Interviewer: The target is gamma-glutamylcyclotransferase from a Gammaproteobacteria bacterium.

Target sequence: MSKLLYFAYGSNMSMPRLTSRVPSARAITSAKLVGHNFTFHKISITGSGKCHIACTNNPDDIVWGIVFEILAIEKILLDEKEDLGRGYNVKQVSVSGKNGEIISAFTYYGLVLESSLKPFIWYKEHVLRGAEEHDLPPDYIKVIQAFKSIPDPDKKIHEHELSIYRQQIKRLA

Starting minibinder: MSEKEEAKEIVKEGLIAQLKLFIQKVKRKKGLSEEEKKEKEERLEKVVDKYKPKMKNLDFDNEEAIMEFLKQFLEEMKEVVQ

In silico complex, binder last:
């Protein structure tokens, strides 16, 4: 079976979340994407902010993420979740892995952006948990933490989204 | 487990994962009554029930056939949620 490399920088960095969508996903390495800036400015159907990367071409702008390996047959399942062509589009990027190796991987970028958006608390939690799970740089995690987030008015969705972590040690314990 | 058995299990897990995701799309969709949501969730389950037996006819050595099968499945799932 053919395999593809996927650079995830948002909520899909969380292995419990990613494997619920793409069962074969396997983490290869943490990686950085130079010349890009991270935001929560991609609009969702609820009007909340989702992750986006903007190409800036500034070498000081770095997005950290994870290179995952997936089966090629599973990419269409991931494209569906990303609402390919409407929510997100896909591009090939070159990222630098843990050992300095250059890896070519596909990644998603947002199509409809609004700079005033804030993510739901549960969505940002997925991003933070993924970043911590893969030991992304602490200063980068602080940048993500500093984005303001808002409560989801639907508390059942909030509980459902975070239910995949119920068996893990609490962050605030 | 052979590559064929692994691919079959991944496709099966993919159908189940998509059912769960599409049910959440229905639950989050605005403008639907609780009765309309239940009707759509039942239709989603029926699409999965339609496609599971079709897996027996898939050539798991043929990635293009698997991708087309999944594409057709997703198109039917999306039609329910519209």
């Amino acid at each position: 079976m053919s395999k593809l490399l996927y650079f995830a920088y948002g909520s899909n960095m969380s292995m419990p979340r990613l494997t619920s969508r793409v069962p074969s996903a396997r983490a290869i390495t943490s990686a950085k994407l130079v010349g890009h800036n991270f935001t929560f400015h991609k609009i969702s159907i609820t009007g909340s902010g989702k992750c986006h990367i903007a190409c800036t071409n500034n070498p000081d702008d770095i997005v950290w993420g994870i290179v995952f390996e997936i089966l090629a047959i599973e990419k269409i399942l991931l494209d569906e979740k990303e609402d390919l062509g409407r929510g997100y589009n896909v591009k090939q990027v070159s990222v630098s892995g843990k050992n300095g190796e250059i890896i070519s991987a596909f990644t998603y970028y947002g199509l409809v952006l609004e700079s005033s958006l804030k993510p739901f608390i549960w969505y940002k939690e997925h991003v933070l948990r993924g970043a911590e799970e893969h030991d992304l740089p602490p200063d980068y995690i602080k940048v993500i933490q500093a984005f303001k987030s808002i409560p989801d008015p639907d508390k059942k969705i909030h509980e459902h989204e975070l239910s995949i972590y119920r068996q893990q040690i609490k962050r605030l314990a | 487990m052979s590559e064929k058995e692994e691919a079959k299990e991944i496709v099966k897990e993919g159908l189940i994962a998509q059912l769960k995701l599409f049910i959440q799309k229905v639950k989050r969709k605005k403008g639907l009554s609780e009765e309309e949501k239940k009707e759509k969730e039942e239709r989603l389950e029926k699409v999965v029930d339609k496609y599971k037996p079709k897996m027996k006819n898939l050539d798991f050595d043929n990635e293009e056939a698997i991708m087309e099968f999944l594409k057709q499945f997703l198109e039917e799932m999306k039609e329910v949620v519209q």

Designer: All structures and binding outcomes here are computed predictions, not experimental measurements.

Interviewer: The first round pairs F60D with L74F. What do the original residues touch?

Designer: The binder's Phe60, in a loop, grazes target Met1, while Leu74, in its third helix, rests against target Ile76, Leu77 and Glu80. By the model, the variant is far less likely to bind, so the start remains the working design. Both replacements keep those partners, leaving the drop unexplained, though an aromatic ring may be too bulky at 74.

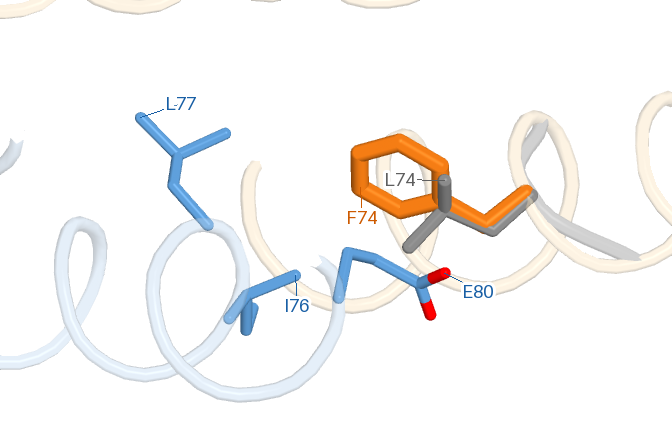
L74F beside target Ile76, Leu77 and Glu80, with the old binder laid onto the new pose; old side chains are gray, new ones orange and target residues blue. The close-ups each come from a single predicted structure, whose polar contacts are dashed; only those that persist from model to model count as bonds in the text.

Interviewer: What about Q18F and Q24E, in the first helix?

Designer: Gln18 lies against target Leu77, and Gln24 against target His160. The model rates this pair less likely to bind, and it is dropped. Phe18 adds target Ile76 and Glu24 hydrogen-bonds to His160, but binder Ile10 loses target Glu74. Local gains may come at a cost elsewhere.

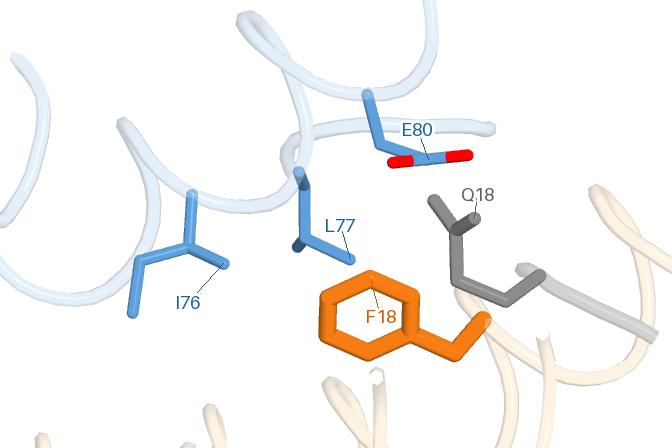
Q18F with target Ile76, Leu77 and Glu80.

Interviewer: Next come K25E and E63M.

Designer: Binder Lys25 forms a salt bridge with target Glu80. Glu63, in the third helix, touches target Met1, Ser2 and Ile73, hydrogen-bonding to Ser2's side chain and backbone. Binding becomes far less likely in the model, so neither stays. Glu25 has no lasting partner, and Met63 meets target Ala72 and Ile73 without those hydrogen bonds. Either polar loss could matter.

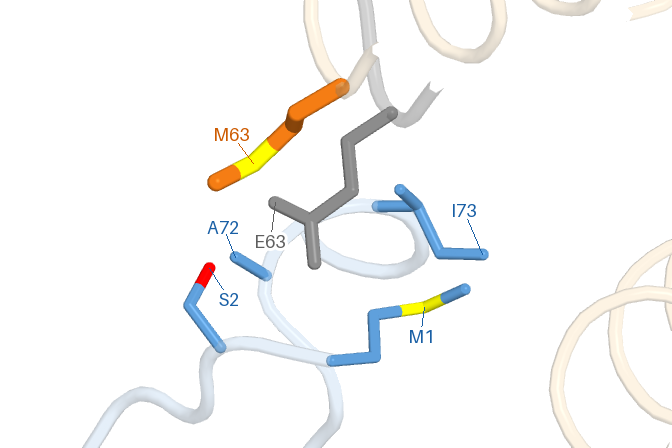
E63M with target Met1, Ser2, Ala72 and Ile73.

Interviewer: And A7R with L74Y?

Designer: Ala7, in the binder's first helix, touches target Met1, and Leu74 sits against target Ile76, Leu77 and Glu80. This variant is predicted to be far less likely to bind and is discarded. Its placement is too uncertain to read contacts from, although a second setback involving a ring at 74 hints at crowding.

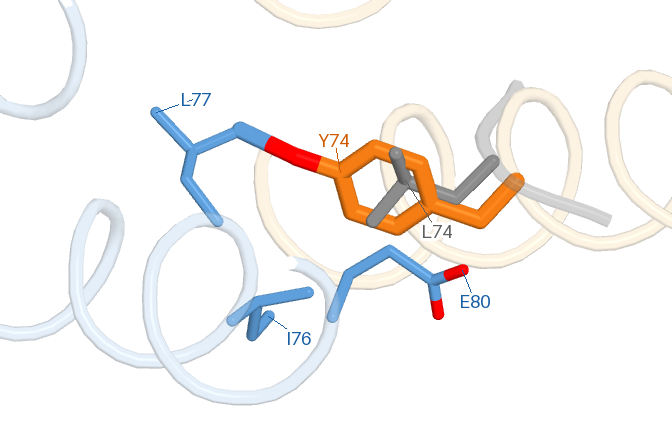
L74Y with target Ile76, Leu77 and Glu80.

Interviewer: How do K12R and K78R fare?

Designer: Lys12, in the first helix, has no consistent target partner; Lys78, in the third, forms a salt bridge with target Glu80. The model finds the result more likely to bind, and it becomes the working design. Arg12 stays out of contact, while Arg78 keeps the bridge despite the target's like-charged Arg86 nearby. Binder Gln18 gains a hydrogen bond to target Leu77's backbone. Arginine's broad charged group may suit Glu80, but neither substitution is tested alone.

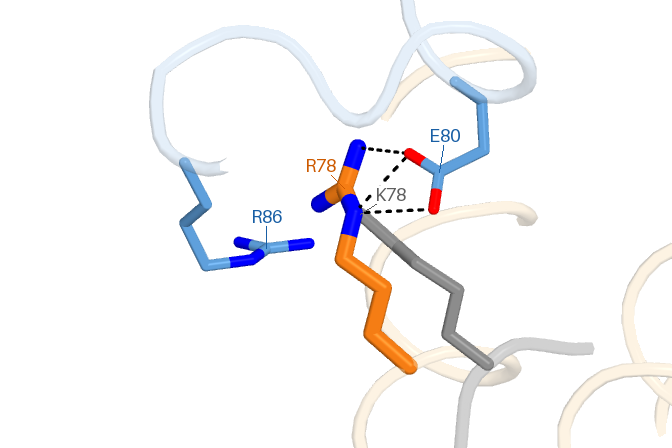
K78R with target Glu80 and Arg86.

Interviewer: From there, what happens with A7I and M67K?

Designer: Binder Ala7 now only brushes target Met1 and Ile73, while Met67, in the third helix, covers target Ala72, Ile73 and Ile76. Predicted chances of binding are about the same, so the working design stands. Ile7 reaches Met1 and target Leu71; Lys67 keeps Ala72 and Ile73 but loses Ile76. Lysine's hydrocarbon stem may partly stand in for methionine.

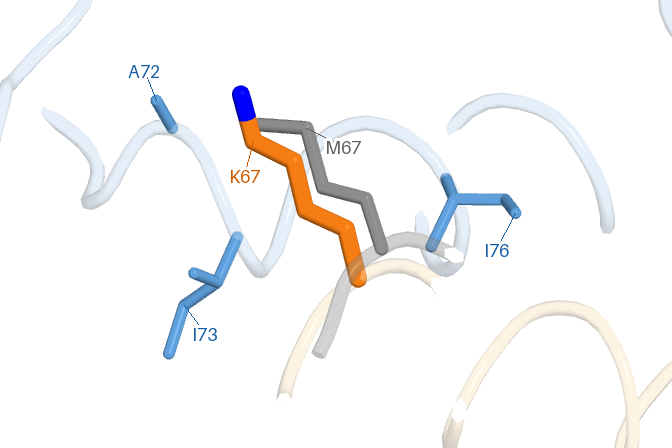
M67K with target Ala72, Ile73 and Ile76.

Interviewer: Take E63H and I66L, both in the third helix.

Designer: Glu63 holds its hydrogen bonds to target Ser2, and Ile66 contacts target Met1 and Ile73. The modelled variant is far less likely to bind and is set aside. Of those partners, both new residues touch only Ile73, which suggests the binder has lost its hold on the start of the target chain.

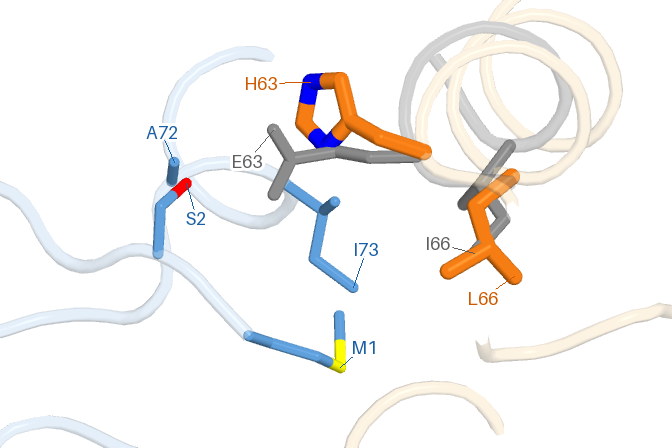
E63H and I66L with target Met1, Ser2, Ala72 and Ile73.

Interviewer: What do Q18T and L21H do?

Designer: In the first helix, Gln18 touches target Leu77 and Glu80 and hydrogen-bonds to Leu77's backbone; Leu21 leans on Glu80 and target Lys81. The model sees about the same likelihood of binding, so the pair is not kept. Thr18 skims Leu77 and Lys81, His21 retains only Lys81, and binder Lys25 loses its Glu80 bridge. Gains elsewhere, including binder Ile10 against target Ser24, may compensate.

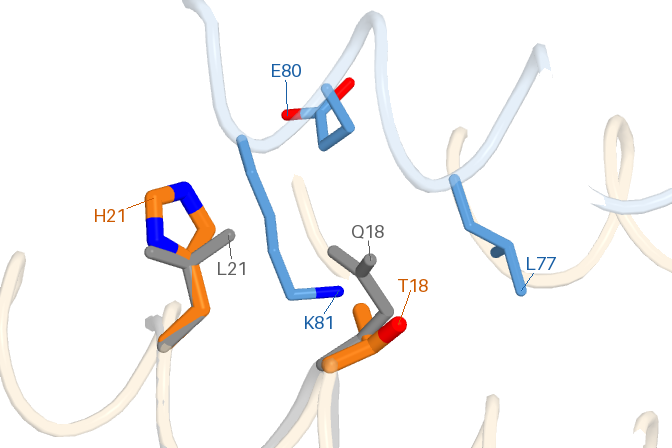
L21H and Q18T with target Leu77, Glu80 and Lys81.

Interviewer: Then F22L with L74V?

Designer: Phe22, in the first helix, contacts target Glu80, as does binder Leu74, which also meets target Ile76. The variant is about as likely to bind, by the model, and the working design is unchanged. Leu22 falls out of contact, Val74 keeps only Glu80, and binder Lys25 switches its bridge to target Asp83. Position 74 seems to accept shrinking more readily than enlargement.

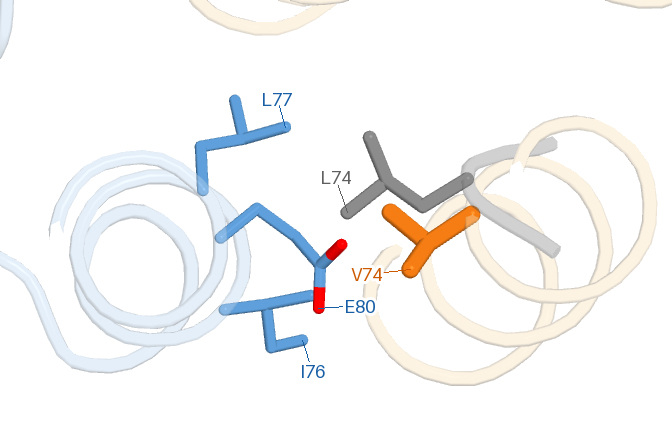
L74V with target Ile76, Leu77 and Glu80.

Interviewer: Suppose the substitutions are F22Y and E63R.

Designer: Phe22 lies against target Glu80, and Glu63 has both hydrogen bonds to target Ser2. The prediction makes binding far less likely, and both are left behind. Tyr22 adds a hydrogen bond to Glu80, though binder Lys25 loses its bridge there. Arg63 bonds to Ser2's side chain but no longer its backbone. Glutamate, which can accept a hydrogen bond from a backbone amide, probably fits better.

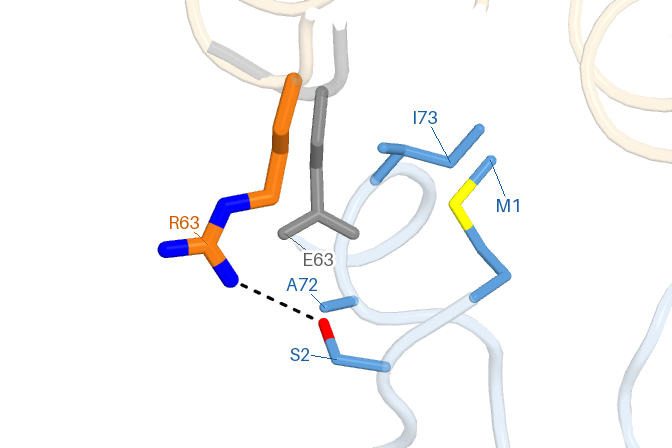
E63R with target Met1, Ser2, Ala72 and Ile73.

Interviewer: Where do L21Y and R78Y lead?

Designer: Binder Leu21 touches target Glu80 and Lys81, while Arg78 bridges to Glu80 close to target Arg86. With the two tyrosines, the design is far less likely to bind in the model, so neither is adopted. Tyr21 hydrogen-bonds to Glu80's backbone, and Tyr78 to both Glu80 and Arg86. These neutral bonds may not replace the lost charge pairing, or the rings may be too large.

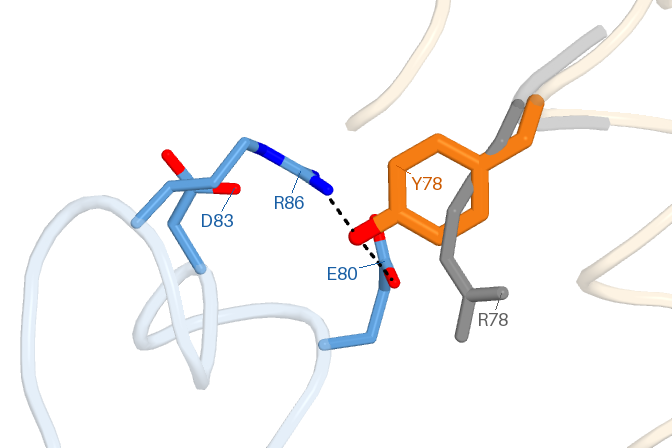
R78Y with target Glu80, Asp83 and Arg86.

Interviewer: And A7L together with R28N?

Designer: Ala7 lightly touches target Met1 and Ile73. Arg28, late in the first helix, meets target Thr46 and Ile157 and forms a salt bridge with target Asp152. The computed likelihood of binding is essentially unchanged, and the working design stays. Leu7 settles against Met1, and Asn28 against target Ile45. The Asp152 bridge appears dispensable, unless the larger residue at 7 offsets its loss.

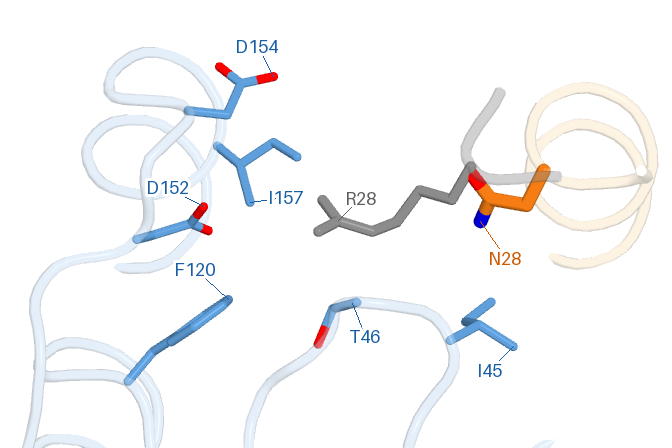
R28N with target Ile45, Thr46, Phe120, Asp152, Asp154 and Ile157.

Interviewer: Now Q18T comes with K71Y.

Designer: Gln18 contacts target Leu77 and Glu80, with its bond to Leu77's backbone, and Lys71, in the third helix, lies against target Ile76. By the model, this one is more likely to bind, so it takes over as the working design. Thr18 just grazes Leu77, Tyr71 stays on Ile76, and binder Lys25 adds a bridge to target Asp83. An aromatic face plausibly suits the hydrophobic Ile76. Still, Q18T's earlier appearance also had a partner, so the credit cannot be divided.

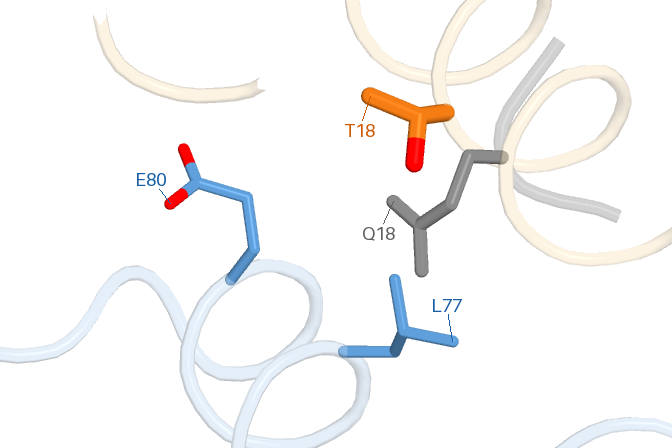
Q18T with target Leu77 and Glu80.

Interviewer: On that background, what about I10L and L70V?

Designer: Ile10, in the first helix, sits against target Ile73 and Glu74; Leu70, in the third, against target Ile76. Together the substitutions leave the design far less likely to bind, the model says, and they are dropped. Leu10 shifts to target Pro23, while Val70 touches Ile73, Ile76 and target Leu77. All four side chains are hydrophobic, so shape probably matters here.

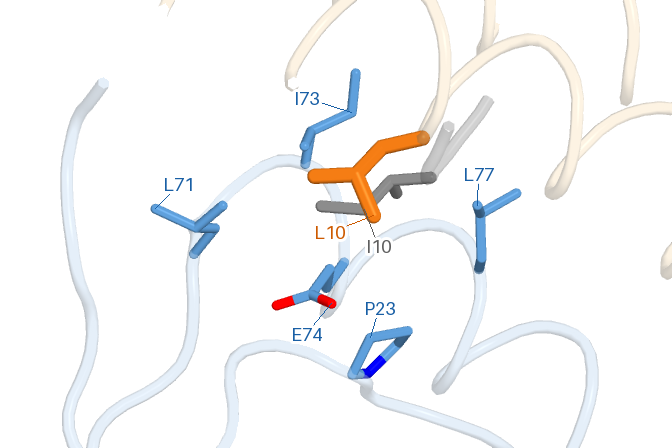
I10L with target Pro23, Leu71, Ile73, Glu74 and Leu77.

Interviewer: How does E63P go with I66L?

Designer: Binder Glu63 touches target Met1 and bonds to Ser2, and Ile66 spans Met1 and target Ile73. Predicted binding is far less likely, so the working design holds. Pro63 makes no lasting contact, and Leu66 again loses Met1. Proline cannot reproduce glutamate's hydrogen bonds and may also disturb the helix.

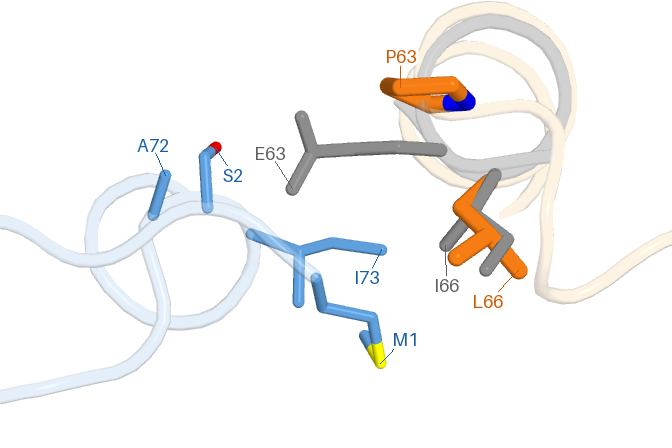
E63P and I66L with target Met1, Ser2, Ala72 and Ile73.

Interviewer: Consider G14S and R78N.

Designer: Gly14, in the first helix, is in faint contact with target Leu77, and Arg78 bridges to target Glu80. The model judges the pair far less likely to bind; neither carries forward. Ser14 brushes target Pro23, Glu74 and Leu77, while Asn78 offers Glu80 only a hydrogen bond. As with tyrosine, losing the charge at 78 is a plausible cause, though serine may also crowd the space glycine leaves.

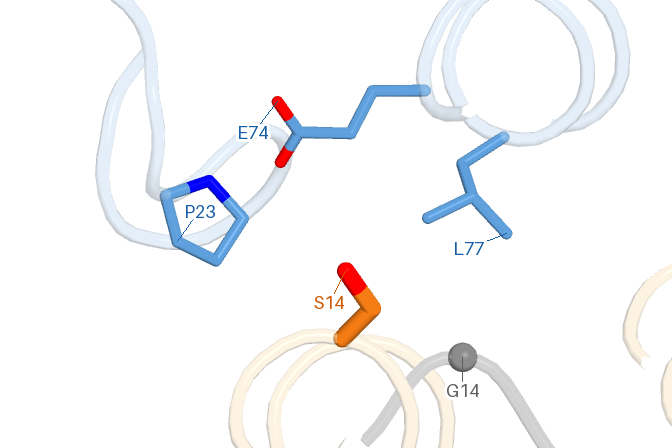
G14S with target Pro23, Glu74 and Leu77.

Interviewer: What follows from E3N and F22L?

Designer: Glu3, near the binder's start, skims target Met1, and Phe22 rests on target Glu80. The design is neither more nor less likely to bind, by the model, and the pair is not retained. Asn3 loses contact, Leu22 scarcely reaches Glu80, and binder Lys25 loses its bridge to it. None of these contacts looks essential.

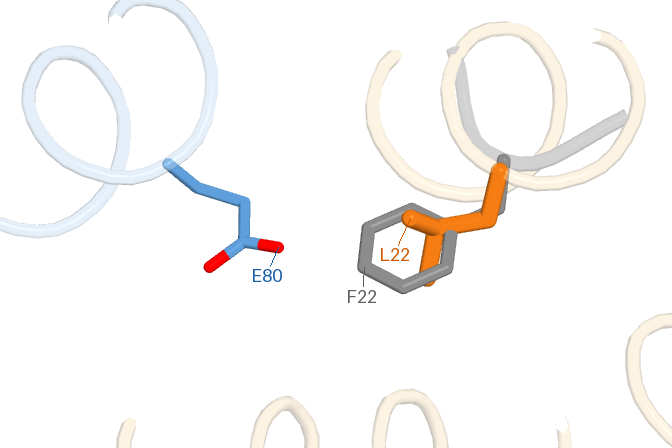
F22L with target Glu80.

Interviewer: And I66V with L70F?

Designer: Binder Ile66 contacts target Met1 and Ile73, and Leu70 contacts target Ile76. Here the model makes binding far less likely, and both are discarded. Val66 keeps its partners and Phe70 adds target Leu77, but binder Ile10 loses Ile73 and Lys25 loses target Asp83. With valine and phenylalanine both in poorer variants, position 70 may need leucine's shape, though neither is tested alone.

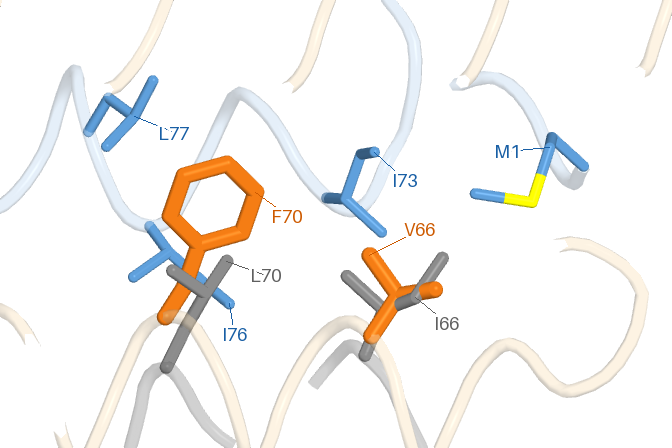
L70F and I66V with target Met1, Ile73, Ile76 and Leu77.

Interviewer: Which design comes out best overall?

Designer: The one carrying K12R, Q18T, K71Y and K78R. By the model it is far more likely to bind than the start, and its interface is predicted with confidence.

Final sequence: MSEKEEAKEIVREGLIATLKLFIQKVKRKKGLSEEEKKEKEERLEKVVDKYKPKMKNLDFDNEEAIMEFLYQFLEEMREVVQ

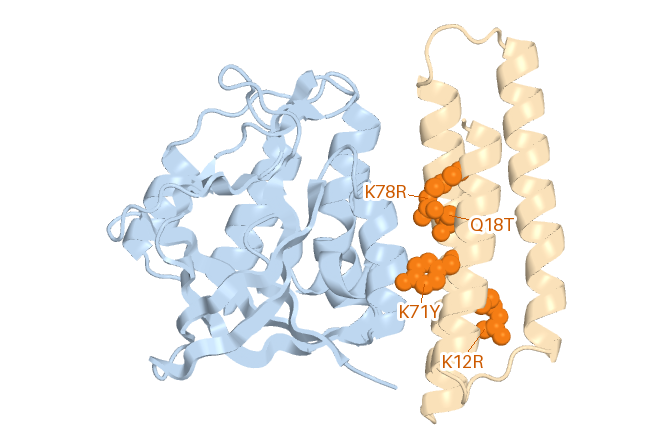
The final complex, with the target pale blue, the binder pale orange and side chains that differ from the start as orange spheres.

Interviewer: So what does this target want from a binder?

Designer: The predictions favor two helices set against the target's helix from Ala72 to Lys81, with polar contacts at either end. At one end, they favor glutamate at binder position 63, hydrogen-bonded to target Ser2. At the other, they favor a positive charge at 78 facing target Glu80, arginine in the best design, with binder Lys25 bridging to Glu80 and Asp83.

Between them, the favored surface is largely hydrophobic: binder Ile10 and Ile66 against target Ile73, Met67, Leu70 and Tyr71 against target Ile76, and Leu21 beside target Glu80 and Lys81. A modest aliphatic residue suits binder position 74, while 3, 22 and 28 look more forgiving.

The predictions argue against replacing Glu63, neutralizing 78, putting a ring at 74, or reshaping 10, 66 and 70. Since every substitution comes in a pair, these preferences remain inferences, firmest where different pairings agree.